# Design review: an antibody Fv against a Morganella Sel1 repeat protein

The target is a Sel1 repeat family protein from Morganella. Its site is a mostly helical surface, with hydrophobic side chains bordered by charged residues and loops.

Target sequence: MQNIELLNIKAIQGETNAQFLLGTLYLTGRYGVKKDIEKGKYYLRIAAGKGDSDAKRFLALQYYNEKDYIEFLTLFYEYCRDIIEQSAE

Starting Fv: VH: EVQLVESGGGLVQPGRSLRLSCTTSGFTFSNYQMSWFRQAPGKGLEWVGFIENSYLGYTAEYAAFVKGRFTISRDDSRSIAYLQMTSLKPEDTAVYYCSRMDLKKFYYDYWGQGTLVTVSS VL: DILMTQTPLSLSVTPGQPASISCKSSQSLNQSNVFTFLYWYLQKPGQSPQLLIYEASYRASGVPERFSGSGSGTDFTLKIRRVEAEDVGVYYCMQDHPNRPTFGQGTKVEIK

Modelled complex:
Amino acid sequence: MQNIELLNIKAIQGETNAQFLLGTLYLTGRYGVKKDIEKGKYYLRIAAGKGDSDAKRFLALQYYNEKDYIEFLTLFYEYCRDIIEQSAE
Amino acid sequence: EVQLVESGGGLVQPGRSLRLSCTTSGFTFSNYQMSWFRQAPGKGLEWVGFIENSYLGYTAEYAAFVKGRFTISRDDSRSIAYLQMTSLKPEDTAVYYCSRMDLKKFYYDYWGQGTLVTVSS
Amino acid sequence: DILMTQTPLSLSVTPGQPASISCKSSQSLNQSNVFTFLYWYLQKPGQSPQLLIYEASYRASGVPERFSGSGSGTDFTLKIRRVEAEDVGVYYCMQDHPNRPTFGQGTKVEIK
Repeated sequence: MQNIELLNIKAIQGETNAQFLLGTLYLTGRYGVKKDIEKGKYYLRIAAGKGDSDAKRFLALQYYNEKDYIEFLTLFYEYCRDIIEQSAE
Repeated sequence: EVQLVESGGGLVQPGRSLRLSCTTSGFTFSNYQMSWFRQAPGKGLEWVGFIENSYLGYTAEYAAFVKGRFTISRDDSRSIAYLQMTSLKPEDTAVYYCSRMDLKKFYYDYWGQGTLVTVSS
Repeated sequence: DILMTQTPLSLSVTPGQPASISCKSSQSLNQSNVFTFLYWYLQKPGQSPQLLIYEASYRASGVPERFSGSGSGTDFTLKIRRVEAEDVGVYYCMQDHPNRPTFGQGTKVEIK
């Protein structure tokens, strides 16, 4: 059983990487974390709002799975734009 | 550049102990899960175990064949992962690799060159 | 633990011709998840494994476009559009869900 106590603290304190990881664990149930889609989306929205490109991709995939295609396209466009900008540097 | 270098392999008698080290550089070690894999001569790849970073409580997990004989640990201040092996058996003969897991992409992207452990009378 | 079965176990290919390797898992790897925890590795002779494909279909950095991965559920495929001499080695599929990696047996690819 994985201990996520420190991860929770860091996510609450606003660390983007912790918010991404915690959100991903709630979406997938990986590492023995009980799956909770709404908590997963909550943390991924925060990380995505701070510009985390991986969070945008995972959140977009979740919206696609839910057939929320407008939300999917919005985030996927933002993700693709991020990738293009990162490649241009 | 990212580097992982395994060391500590050698010839040991059955029942003995050996500690392997994975010395790393070129990345922020404390952000990564560290994993050990092995490959017996002429055989396929096999996962041995991993140790998580601090966000996941430094929790370790092991393949079933380990049966409590191996312990994985890490020293974040020195950027080294360890595999402590005890009660070694001839079937533990293999090249041992360490690798890092990227907790953003969830893949093992860099592997060391491996260190050979031979368990024989 | 999830069992991974590769076919074929050995493949001899004329240079420039396509190659295809199948990997089947004993459980679905993606029906209830955002991730598909399916990976392909190449181990060239005398070398450490190198990551080719992650999430079933994404090429790792520096991997040539002739490599492609596909599949979902329990059935996955690695394709090499035109095999080159540098592609020889043993190809492994690996799964990492729920977090206990297991590998296929390996597929040895040789040039004939």

All structures and outcomes here are predictions, with no measured affinity behind them. Numbering runs sequentially along each chain, and binder residues are marked heavy-chain or light-chain.

## The heavy-chain H1 and H2 loops and the light-chain face

The first candidate combines heavy-chain Y55R in CDR-H2 with light-chain F35G in CDR-L1 and ranks far lower than the starting Fv. The original tyrosine lies against target L7, K10, A18 and L21 and hydrogen-bonds to E15, while the phenylalanine covers target T24, T28 and F58. The mutant cannot be placed reliably. Repulsion between arginine and target K10 is a plausible cause, as is the gap left by glycine.

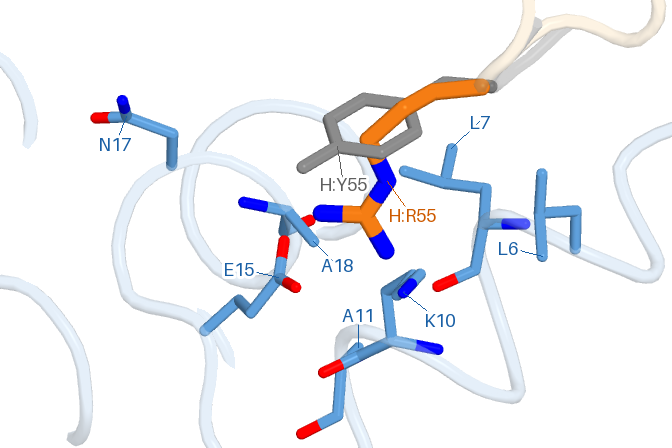
Heavy-chain Y55R, laid onto the earlier design's pose near target L7, K10 and E15, with the old side chain gray, the new one orange and target residues blue. In every panel, a dashed line is a polar contact in that particular model; the text goes by what most predictions agree on, which may be fewer bonds.

Heavy-chain Q33M, in CDR-H1, gives a predicted gain and joins the working design. Glutamine's hydrogen bond to target Y31 gives way to methionine packing, suggesting that this ring prefers a nonpolar neighbour here. Heavy-chain L103 also gains contact with target L21, and heavy-chain Y55 with target L6.

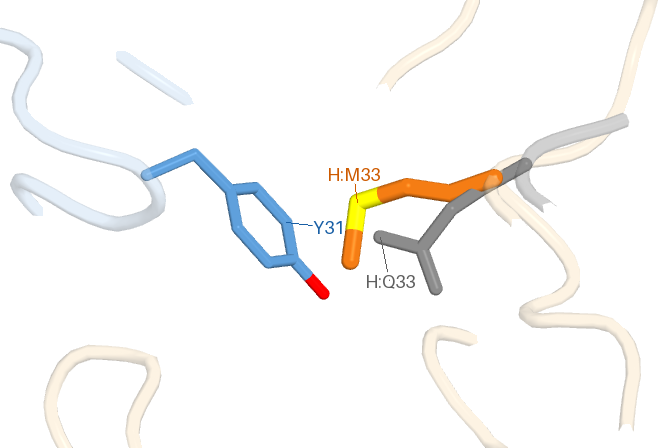
Heavy-chain Q33M beside target Y31.

In CDR-L3, light-chain P98W leaves the ranking about level. Proline only grazes target G29 and R30, and tryptophan finds no lasting partner, so its bulk appears to go unused. Like every level or lower candidate, it is set aside.

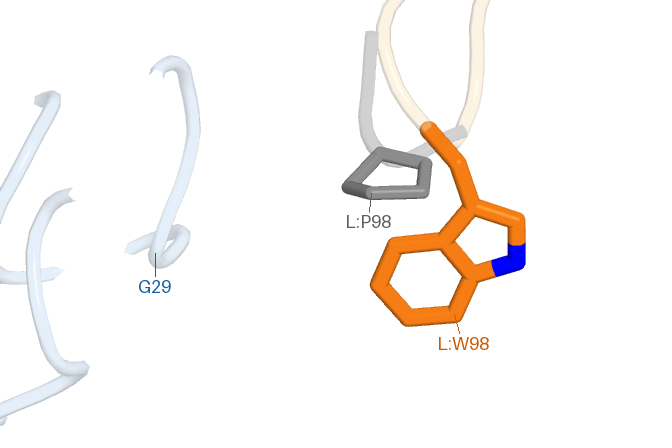
Light-chain P98W near target G29.

Light-chain F35Y with light-chain D96A produces a large predicted loss. The tyrosine keeps contact with target F58 but loses T24 and T28. In CDR-L3, alanine retains the backbone hydrogen bond to target R30 but cannot replace aspartate's salt bridge. The missing charge pair is a likely cause, although neither mutation is isolated.

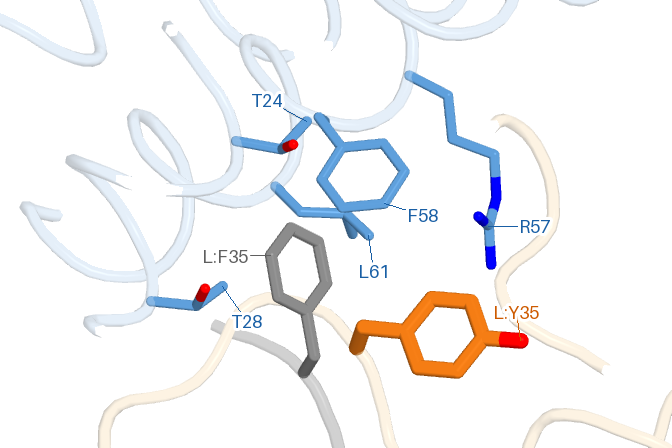
Light-chain F35Y among target T24, T28 and F58.

## Around the target loop carrying R30, Y31 and K35

Together, heavy-chain L56I and T59R in CDR-H2 make little difference to the ranking. Isoleucine rests on target Y31 as leucine does. Arginine reaches that residue's backbone with a hydrogen bond, where threonine only brushes target Q2. The backbone bond between heavy-chain G57 and target N3 disappears, perhaps offsetting the new one.

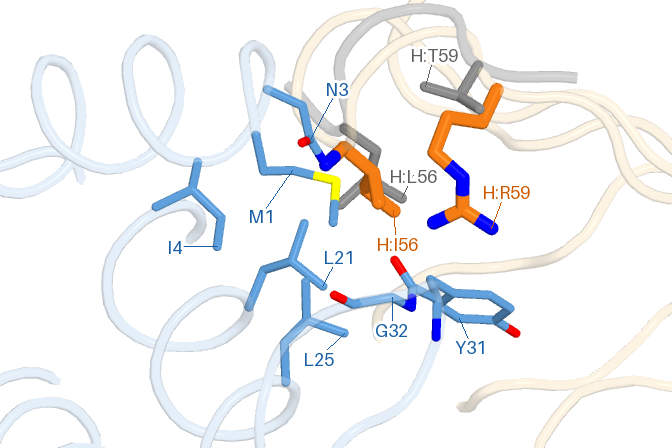
Heavy-chain L56I and T59R with target N3, I4 and Y31.

A candidate carrying heavy-chain S54F and M101D ranks far lower. In CDR-H2, phenylalanine turns serine's marginal contact with target L6 into packing. In CDR-H3, methionine skims target R30 and Y31, whereas aspartate holds no consistent contact. Heavy-chain G57 again loses its bond to target N3. A partly buried, unpaired charge may be costly, or the new ring may displace CDR-H2.

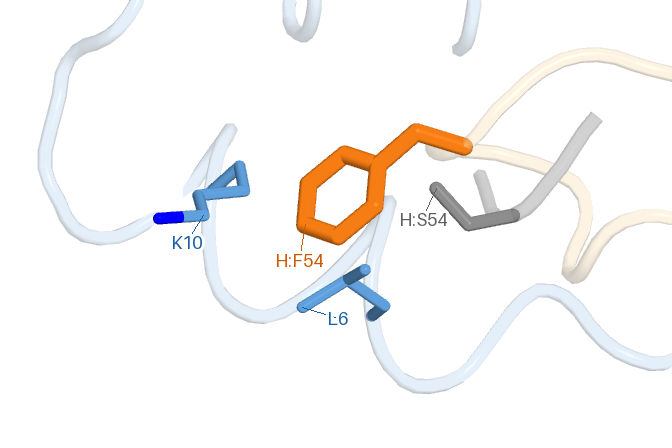
Heavy-chain S54F next to target L6 and K10.

The ranking holds steady with light-chain S32K and Y39F, both in CDR-L1. Lysine keeps serine's hydrogen bond to target K35, which runs through the binder's backbone. The tyrosine makes only glancing contact with target R30, so phenylalanine apparently gives up little in losing it.

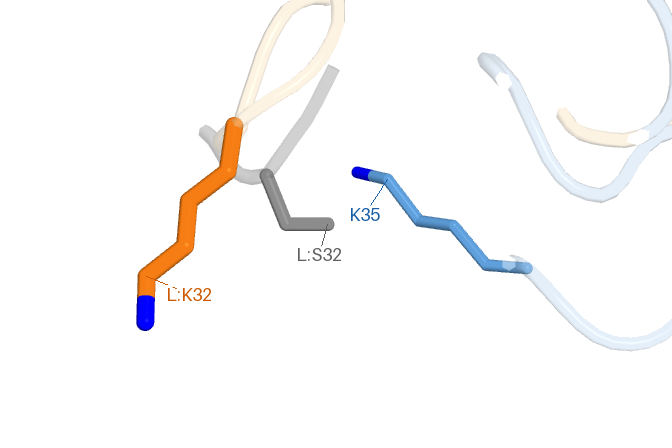
Light-chain S32K beside target K35.

## Aromatic contacts on the helices and the CDR-L1 rim

Light-chain F35Q ranks about even with the working design. Glutamine still lies against target F58, though it releases T24 and T28. The ring therefore seems dispensable. Because light-chain F35Y sheds the same contacts, this result points toward light-chain D96A as the main liability in that earlier pair.

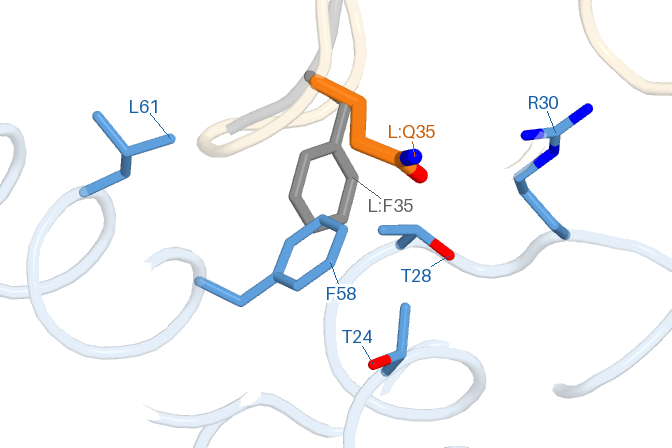
Light-chain F35Q with target T24, T28 and F58.

Neither a predicted gain nor a loss follows from heavy-chain Y55M. Methionine preserves packing against target L7, K10 and A18 while giving up L6, L21 and the hydrogen bond to E15. Those extra tyrosine contacts seem to contribute little overall.

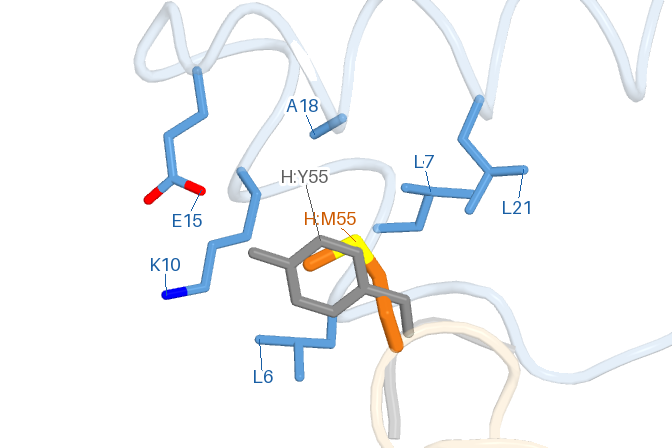
Heavy-chain Y55M among target L7, K10, E15 and A18.

Heavy-chain K105F and F106I, adjacent in CDR-H3, bring a large predicted loss. In the working design, the lysine forms a salt bridge with target D54 and the phenylalanine sits among target F20, L21, T24 and F58. No dependable pose emerges for this candidate. Removing the charge pair could explain that, as could a shorter, branched side chain fitting the hydrophobic patch poorly.

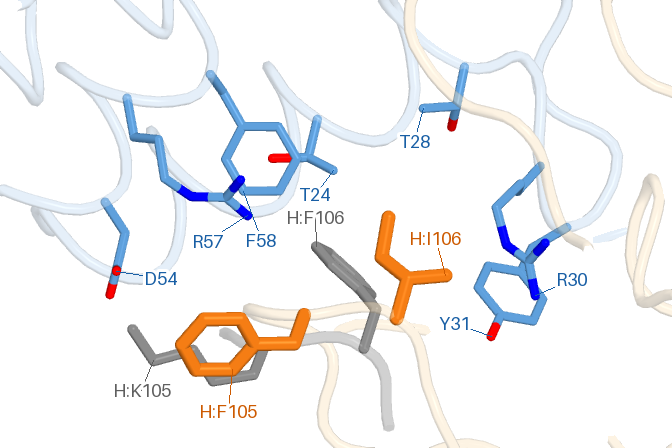
Heavy-chain K105F and F106I with target T24, D54 and F58.

With light-chain S32E, the rank is essentially unchanged. Serine's backbone hydrogen bond to target K35 fades to a faint contact, and glutamate forms no salt bridge. Since lysine is also tolerated here, the position appears indifferent to charge.

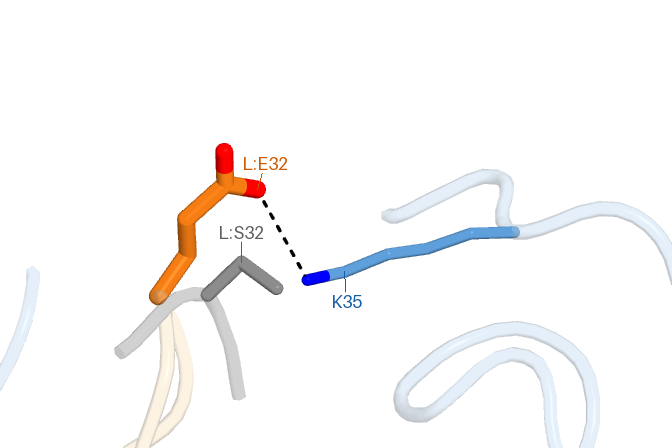
Light-chain S32E near target K35.

Pairing heavy-chain Y55F with light-chain F37L yields a near tie. Without the hydroxyl, the ring loses its bond to target E15 but stays against L6, L7, K10 and L21. In CDR-L1, leucine takes over phenylalanine's contact with target R30. Light-chain D96 loses its backbone hydrogen bond to that arginine but keeps the salt bridge, consistent with the charge pair mattering more.

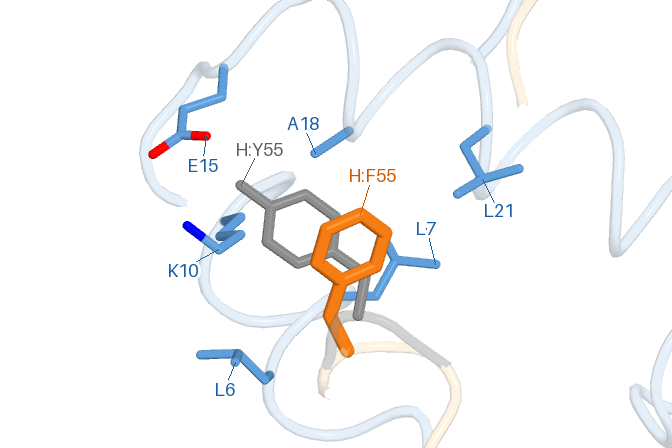
Heavy-chain Y55F with target L7, K10, E15 and L21.

Heavy-chain F106Y ranks alongside the working design. Tyrosine contacts and hydrogen-bonds to target T24, but lacks phenylalanine's packing with F20, L21 and F58. The polar bond may compensate for the narrower hydrophobic contact.

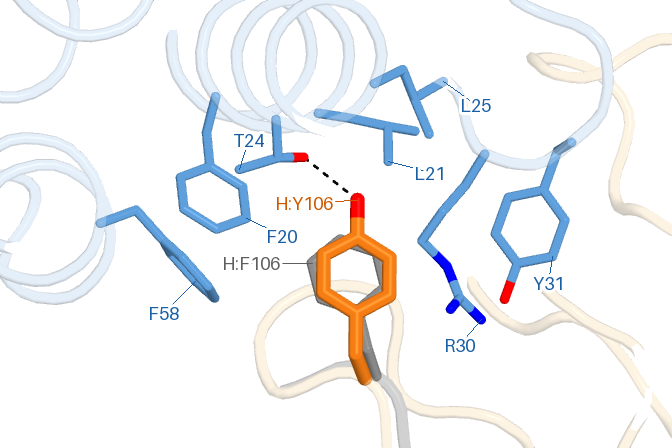
Heavy-chain F106Y among target F20, L21, T24 and F58.

## The flanks of the hydrophobic patch

Heavy-chain L56Y with light-chain V34T ranks lower. Tyrosine extends leucine's contact with target Y31 to I4, L7 and L25. In CDR-L1, threonine keeps valine's packing with target L61 and Q62 and adds hydrogen bonds to Q62 and N65. However, heavy-chain M33 loses target Y31, and heavy-chain G57 loses target N3. The larger ring may disturb more useful contacts, and threonine's bonds may not repay the cost of shedding water.

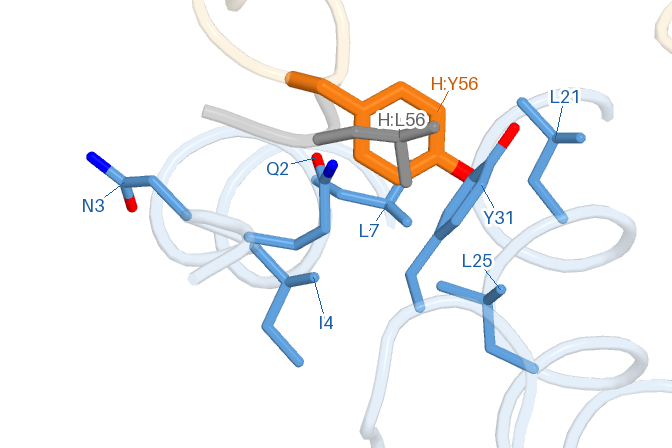
Heavy-chain L56Y with target I4, L7, L25 and Y31.

Light-chain Y39W has no appreciable effect on rank. Tyrosine's slight touch on target R30 disappears, and tryptophan gains nothing in return. As with phenylalanine, the position seems peripheral to the interface.

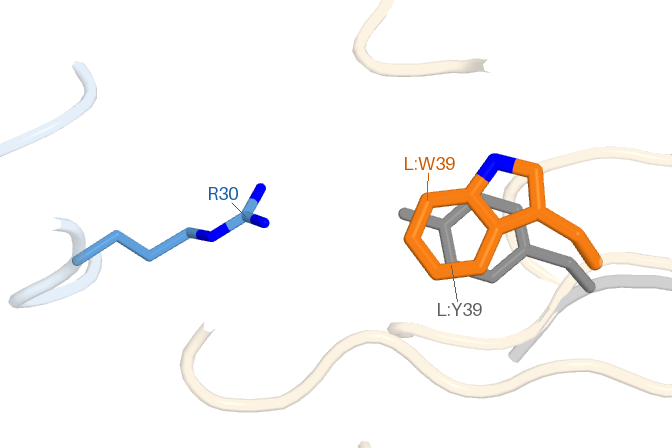
Light-chain Y39W near target R30.

A predicted gain comes from heavy-chain Y55E together with heavy-chain K104R, and both enter the working design. Glutamate covers less surface than tyrosine, but stays against target L7 and K10 and forms a salt bridge with K10, despite the like charge of target E15 nearby. In CDR-H3, arginine preserves lysine's packing with target F20 and salt bridges to D52 and D54, and adds a hydrogen bond to N17. Either new polar interaction, or both, could account for the result.

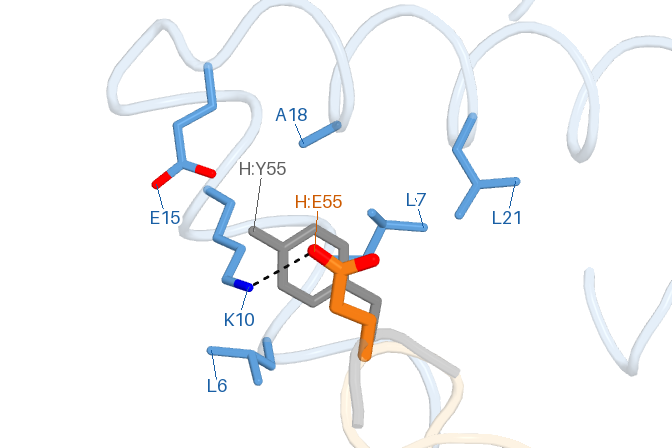
Heavy-chain Y55E with target L7, K10 and E15.

Against this updated working design, heavy-chain D102N and L103F in CDR-H3 register a predicted loss. Neither aspartate nor asparagine engages the target steadily. Phenylalanine adds target Y31 to leucine's contact with L21, while heavy-chain F106 leaves target L21 and picks up L25, R30 and Y31. Crowding may shift that ring, or removing the charge may alter the loop's shape.

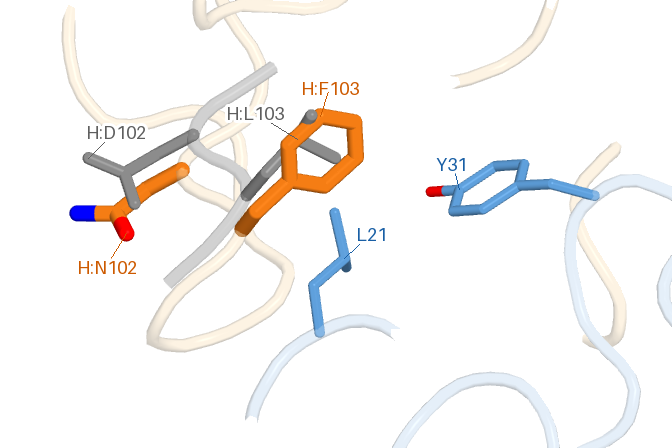
Heavy-chain D102N and L103F with target L21 and Y31.

Light-chain N33D, in CDR-L1, scarcely moves the ranking. Asparagine just reaches target K35, and aspartate makes only fleeting contact with target L27, T28 and K35. The added charge finds no salt bridge, which probably explains its small effect.

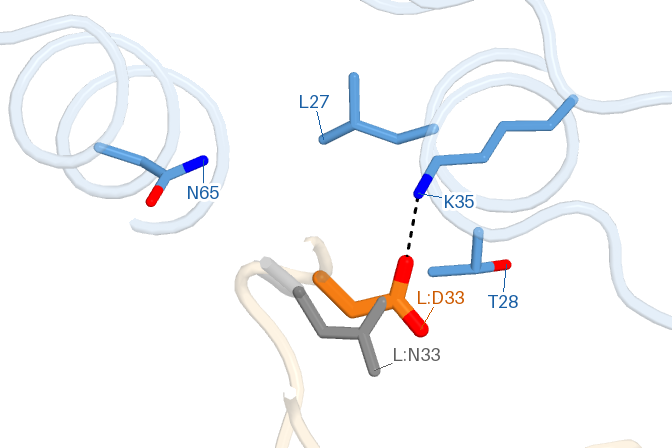
Light-chain N33D near target L27, T28 and K35.

## The whole interface

The best design carries heavy-chain Q33M, Y55E and K104R with the light chain unchanged. It ranks higher than the starting Fv, and its interface is predicted with confidence.

Final Fv: VH: EVQLVESGGGLVQPGRSLRLSCTTSGFTFSNYMMSWFRQAPGKGLEWVGFIENSELGYTAEYAAFVKGRFTISRDDSRSIAYLQMTSLKPEDTAVYYCSRMDLRKFYYDYWGQGTLVTVSS VL: DILMTQTPLSLSVTPGQPASISCKSSQSLNQSNVFTFLYWYLQKPGQSPQLLIYEASYRASGVPERFSGSGSGTDFTLKIRRVEAEDVGVYYCMQDHPNRPTFGQGTKVEIK

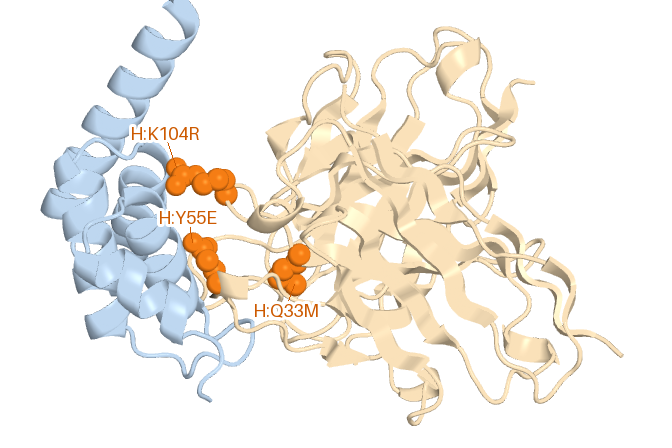
The final complex, with the target pale blue, the binder pale orange and side chains that differ from the start as orange spheres.

The predictions favor a hydrophobic centre bordered by matched charges. At the centre, they favor an aromatic ring at heavy-chain 106, phenylalanine or tyrosine, over the patch around target T24. Moderately sized nonpolar side chains suit its surroundings: heavy-chain L103 on target L21, and heavy-chain M33 and L56 on target Y31. The methionine is the only predicted gain traced to a single mutation.

Around that centre, the preferred arrangement sets light-chain D96 against target R30, heavy-chain R104 against target D52 and D54, heavy-chain K105 against target D54, and heavy-chain E55 against target K10. The evidence for each comes from paired mutations. Light-chain E55 also pairs with target R57, but is untested.

Light-chain positions 32, 33, 37, 39 and 98 accept the substitutions tried without predicted benefit, and light-chain 35 accepts glutamine. The lower-ranked pairs argue against removing the charges facing target R30 and D54, and against arginine at heavy-chain 55, aspartate at heavy-chain 101, isoleucine at heavy-chain 106 or glycine at light-chain 35. They also discourage new aromatic rings at heavy-chain 54, 56 and 103, where added contacts come with the loss of existing ones.